The target is DNA ligase from Vibrio, possibly a single domain of it.

Target sequence: MSQNQCPACHGELEWDGQYYCSECATHYRKVAYCPDCQTELERLQACGAVSYFCPQCSEQKSKRHPELRLVFQPVEDHLG

Starting nanobody, numbered sequentially along the chain: EVQLVESGGGLVQAGGSLRLSCVASGIPISNHYLAWYRQPPGNERDWVATIGPSSIRYADSVKGRFTVSRDNAKNTLYLQMNSLEPEDTATYYCWDEFNEIWGQGTLVTVSS

Predicted starting complex, target first:
């Protein structure tokens, strides 16, 4: 199974500084939703590592949680 | 411990070539998205090139001059830089998308 797939065409995403689907000509960002409450998780970077944090549950969530939902959303504001 | 270590930077004349290496330890890198970035002195870190599971992408400024490759047996990412120009002067970093970790960087200086 492909790890990073375009949500529209299911092709493998590329990386050019952001996730990119050449078929759809669209850039994406990866968004995670809390497995317990479905709130959008925050990405926290500390000590060279990135973790997921749920502001509703006030706790970190495992990237490998079986009910963790990862979604690719189109990027609208390209500030970096 | 998990880390990426760049090497191969140095001083090179304009028009010259240099090959950078990024060795991963503590994790395999096969089928990862691996990227090179560079940070010119006093500037932001810019994307240079990416090798993904089945794709390779280059920034327009380096296309045709730089080649990214991967040796899975050595757990190493490479950047072959040809026809170097003074504007290629920067600290070069490797980045692993899966683990979201950076290397420490290796400095490349291109003299005119």
């Amino acid at each position: 199974m492909s790890q990073n797939q375009c949500p529209a065409c299911h092709g493998e995403l590329e990386w050019d500084g952001q996730y990119y689907c050449s078929e759809c000509a669209t850039h994406y960002r990866k968004v995670a939703y809390c497995p317990d409450c479905q709130t959008e998780l925050e990405r926290l970077q500390a000590c060279g590592a990135v973790s997921y944090f749920c502001p509703q549950c006030s706790e970190q969530k495992s990237k490998r949680h079986p009910e963790l939902r990862l979604v690719f959303q189109p990027v609208e504001d390209h500030l970096g | 411990e998990v880390q990426l270590v760049e090497s191969g930077g140095g001083l090179v004349q304009a028009g010259g070539s240099l090959r950078l290496s990024c060795v991963a330890s503590g994790i395999p890198i096969s089928n990862h998205y691996l990227a090179w970035y560079r940070q010119p002195p006093g500037n932001e870190r810019d994307w240079v090139a990416t090798i993904g599971p089945s794709s390779i992408r280059y920034a327009d400024s380096v296309k045709g001059r730089f080649t990214v490759s991967r040796d899975n047996a050595k757990n190493t990412l490479y950047l072959q830089m040809n026809s170097l120009e003074p504007e290629d002067t920067a600290t070069y970093y490797c980045w692993d998308e899966f683990n979201e970790i950076w290397g420490q960087g290796t400095l490349v200086t291109v003299s005119s």

Every structure and every statement about binding here is a computational prediction, not a measurement.

The first step combines P53T in the binder's CDR2 with F98I in CDR3, and is computed to be strongly unfavorable. P53 rests against target E12, while F98 has no stable contact. The variant has no reliable docked structure, so the two effects cannot be separated.

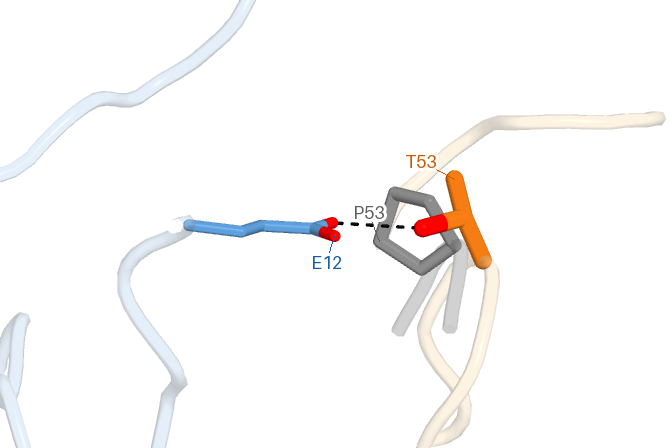
P53T beside target E12, with the old side chain gray, the new one orange and target residues blue. Each close-up shows one of several predicted models, with close polar atoms joined by dashes; only those that persist from model to model count as bonds in the text.

For Y33F in CDR1 with R57Q in CDR2, the predicted effect is negative. Y33 touches target N4, L13 and E14 and hydrogen-bonds to the L13 backbone, while R57 forms salt bridges with target E14 and D16. The variant cannot be placed with confidence, and losing either the hydroxyl or the positive charge could be responsible.

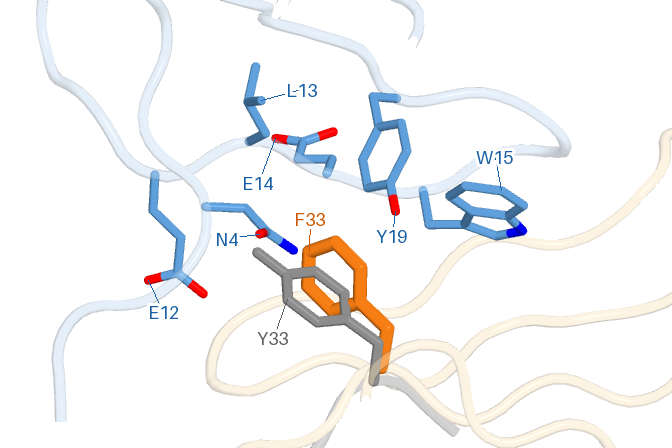
Y33F with target N4, L13, E14 and neighbors.

P53T alone is computed to be unfavorable. No dependable binding mode emerges, suggesting that proline's contact with target E12, or its restraint on the loop, matters in the starting design.

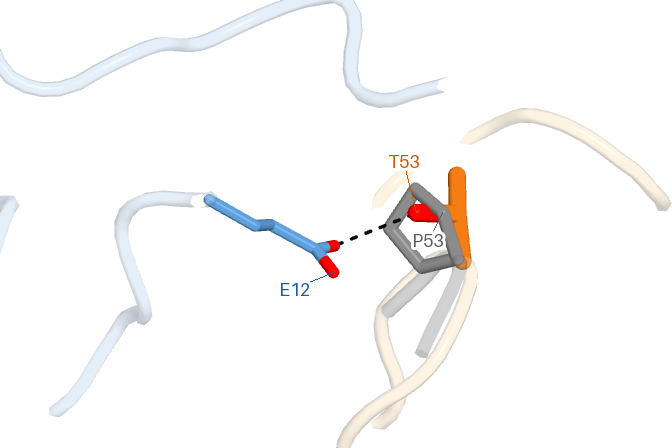
P53T near target E12.

Pairing P53T with T50F, also in CDR2, leaves predicted binding about unchanged. F50 gives up threonine's hydrogen bond to the target W15 backbone but lies against both E14 and W15, and T53 hydrogen-bonds to target E12. Since P53T alone is unfavorable, the added ring appears to compensate. The starting design remains the best so far.

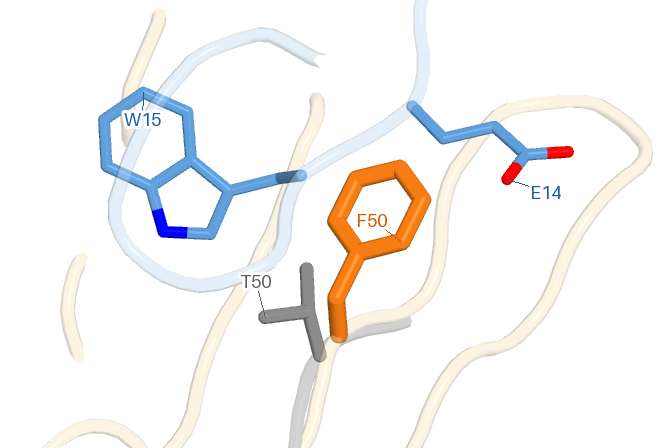
T50F with target E14 and W15.

Y33M with E97V in CDR3 has a positive predicted effect, and both mutations are carried forward. M33 loses tyrosine's hydrogen bond but extends its contacts to target W15 and Y19. V97 gives up a salt bridge with target K30, touches the same two rings and hydrogen-bonds to Y19 through its backbone. Binder F98 also engages target Q3 and K30. Nonpolar side chains plausibly suit this aromatic patch, though neither mutation is tested alone.

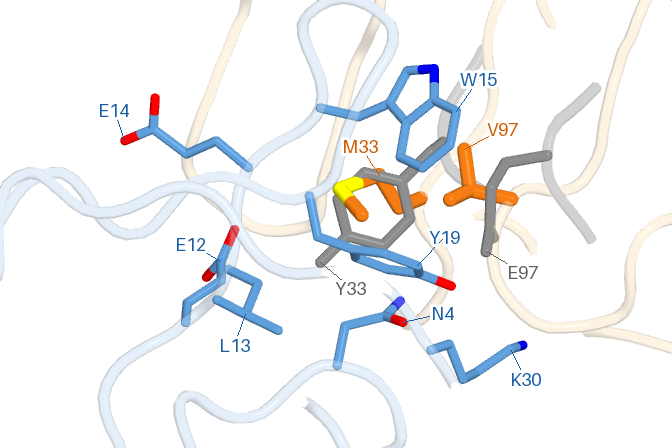
Y33M and E97V around target W15, Y19 and K30.

The CDR2 pair S54H and S55K is computed to be neutral and is not retained. H54 preserves serine's hydrogen bonds to target E12, and K55 adds a salt bridge with target E14. Such charge pairs may gain little when they compete with water.

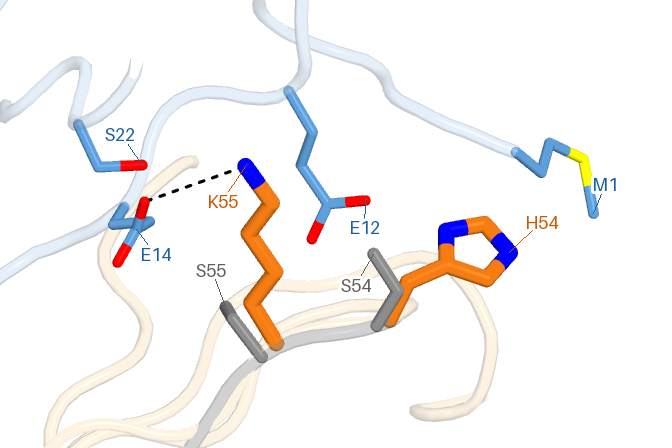
S54H and S55K near target E12 and E14.

With P53I and F98H, the prediction again hardly moves, and neither is kept. I53 replaces proline's packing on target E12 with a backbone hydrogen bond. H98 hydrogen-bonds to target N4 and Y19 but loses phenylalanine's contacts with Q3 and L70, so gains and losses may cancel.

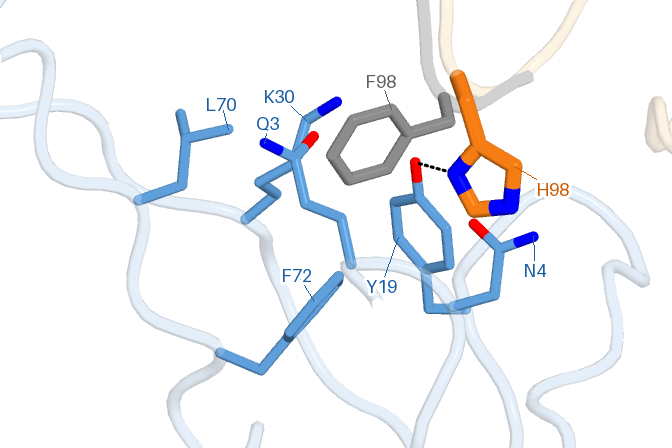
F98H among target Q3, N4, Y19, K30 and L70.

S55A with R57Y is computed to be unfavorable. A55 loses serine's hydrogen bond to target E12 and only grazes E14. Y57 hydrogen-bonds to target E14 but cannot replace arginine's salt bridges with E14 and D16. As in the second step, this is consistent with the acidic patch preferring a cation at binder position 57.

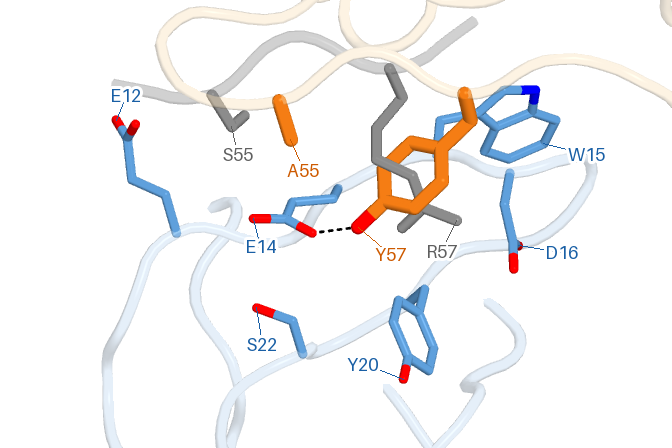
S55A and R57Y facing target E12, E14 and D16.

The next step, H32D in CDR1, is computed to be favorable and joins the best design so far. H32 hydrogen-bonds to target Q3, whereas D32 has no persistent contact, and binder V97 loses its hydrogen bond to target Y19. The contacts do not explain the gain.

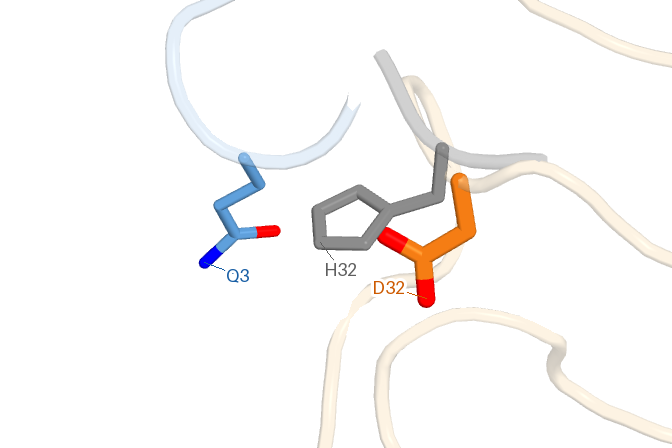
H32D near target Q3.

For T50R, the predicted effect is strongly negative. T50 touches target W15 and hydrogen-bonds to its backbone, and the variant yields no credible complex. Phenylalanine fits here, so size alone is an unlikely cause. A long, charged side chain may be hard to bury against the tryptophan.

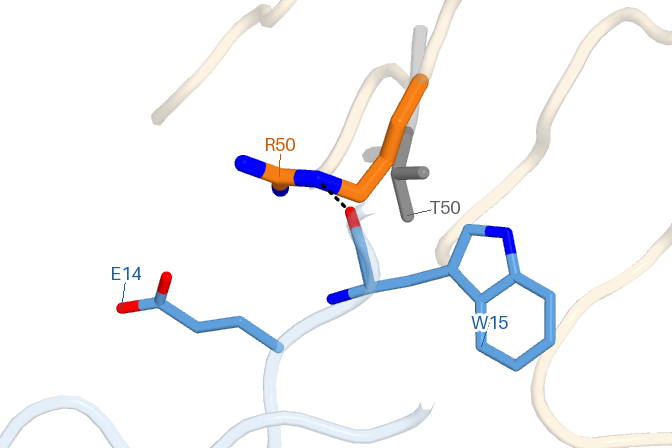
T50R with target E14 and W15.

Introducing S55D and F98D together is computed to be unfavorable. D55 puts a negative charge close to target E14, where serine is neutral. D98 hydrogen-bonds to target N4 but loses phenylalanine's contacts with K30 and L70. Charge repulsion and reduced packing could both contribute.

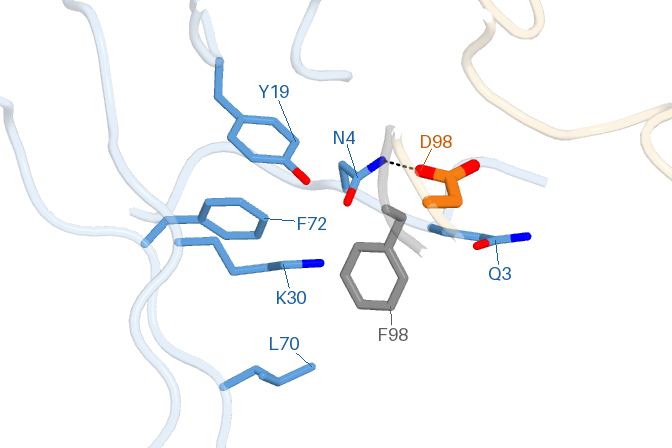
F98D among target Q3, N4, K30 and L70.

P53S with E100F in CDR3 has a strongly negative predicted effect. In the best design so far, E100 forms salt bridges with target K30 and R43 and hydrogen-bonds to Y52. Phenylalanine can make none of these bonds, and no trustworthy complex is obtained. Removing the proline beside target E12 may add to the cost.

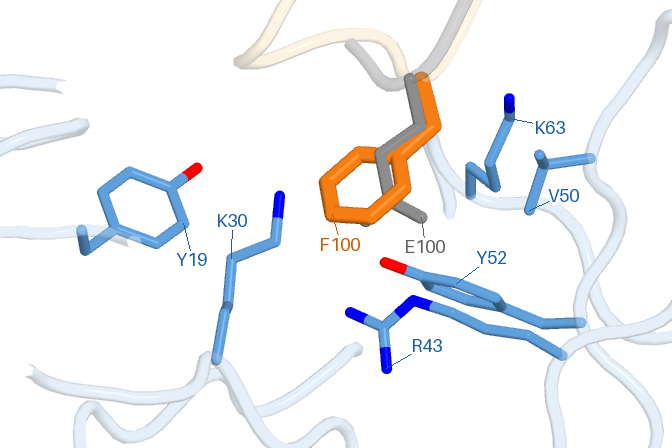
E100F laid onto the earlier design's pose, near target K30, R43 and Y52.

The combination of P53N and E100V is also computed to be strongly unfavorable. The binder's placement is again uncertain, and a smaller nonpolar residue likewise leaves target K30 and R43 without their acidic partner. This suggests that the charge of E100 matters, although both steps also replace P53.

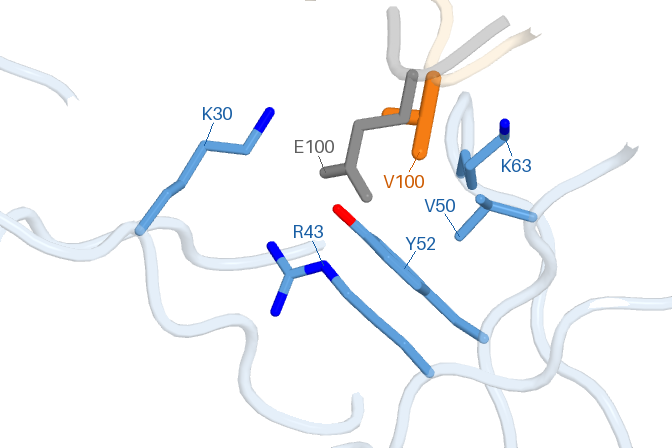
E100V laid onto the earlier design's pose, near target K30, R43 and Y52.

When G52L in CDR2 accompanies F98H, the predicted effect is strongly negative. L52 presses against target E12 and E14, where glycine makes almost no contact, while binder P53 loses its contact with E12 and S54 its backbone hydrogen bond. H98 hydrogen-bonds to target N4 but loses contact with Q3 and L70. Because F98H appeared earlier in a neutral pair, displacement of CDR2 by leucine is the likelier cause.

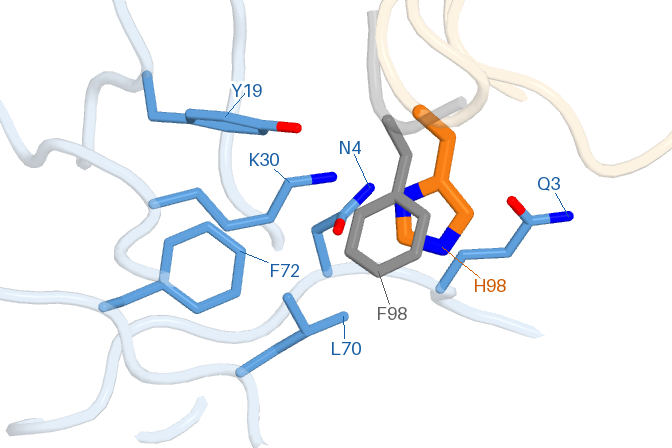
F98H with target Q3, N4, K30 and L70.

T50F with F98I is computed to be favorable, and both mutations are retained. F50 again trades threonine's hydrogen bond for packing against target E14 as well as W15. I98 touches less of the target than phenylalanine but keeps the Q3 contact and the backbone hydrogen bond to K30. Binder E100 gains a backbone hydrogen bond with target V50. The earlier compensation by F50 hints at a benefit from the ring, but this step does not isolate it.

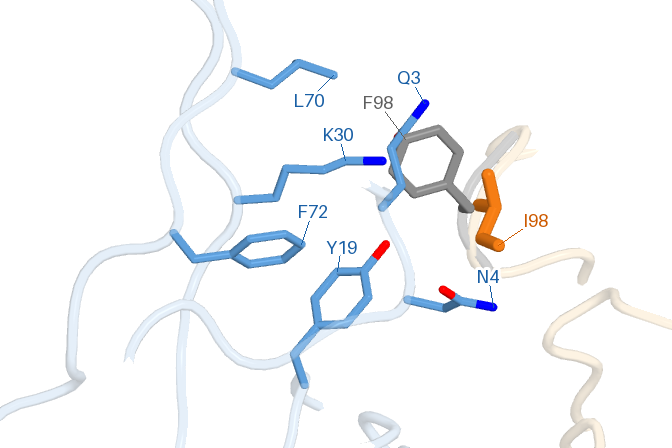
F98I with target Q3, N4, K30 and L70.

For F50L with W95L in CDR3, the predicted effect is strongly negative. Binder F50 and W95 both lie against target W15, and W95 also touches target V50. With two leucines there is no reliable docked structure, perhaps because they cover the tryptophan less well than flat rings do.

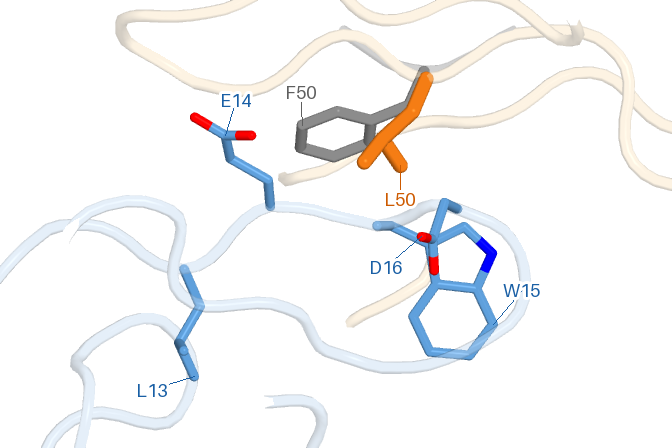
F50L laid onto the earlier design's pose, near target E14 and W15.

The best design overall carries H32D, Y33M, T50F, E97V and F98I. It is predicted to bind far better than the starting nanobody, with a confidently modelled interface.

Final sequence: EVQLVESGGGLVQAGGSLRLSCVASGIPISNDMLAWYRQPPGNERDWVAFIGPSSIRYADSVKGRFTVSRDNAKNTLYLQMNSLEPEDTATYYCWDVINEIWGQGTLVTVSS

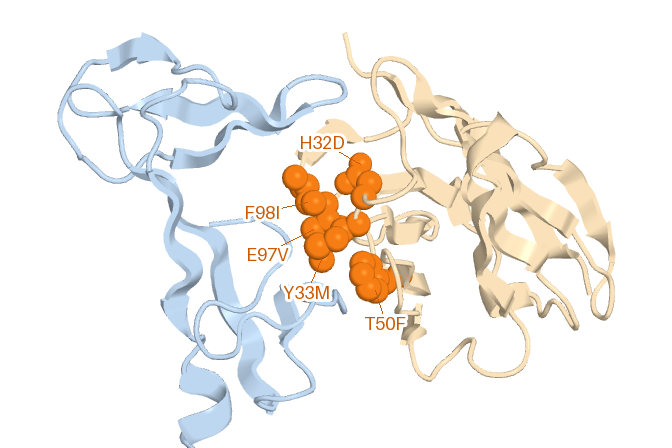
The final complex, with the target pale blue, the binder pale orange and side chains that differ from the start as orange spheres.

The predictions favor a nonpolar core around target W15 and Y19, with aromatic binder residues Y37, W47, F50 and W95 meeting W15, and aliphatic M33 and V97 covering Y19. Complementary charges flank this core: binder R57 faces target E14 and D16, and binder E100 faces target K30 and R43. In CDR2, the models favor keeping G52 and P53, with hydrogen-bond donors at 54 and 55 for target E12. Binder I98, N99, E100 and W102 add backbone hydrogen bonds to target K30, K63, V50 and G48, respectively, and D32 is preferred to histidine for reasons the contacts leave open.

The predictions argue against arginine at binder position 50, bulk at 52, an acid at 55, loss of charge at 57 or 100, and replacing both rings at 50 and 95 with leucine. Apart from the first, these cautions rest on paired mutations and are less certain for any single position.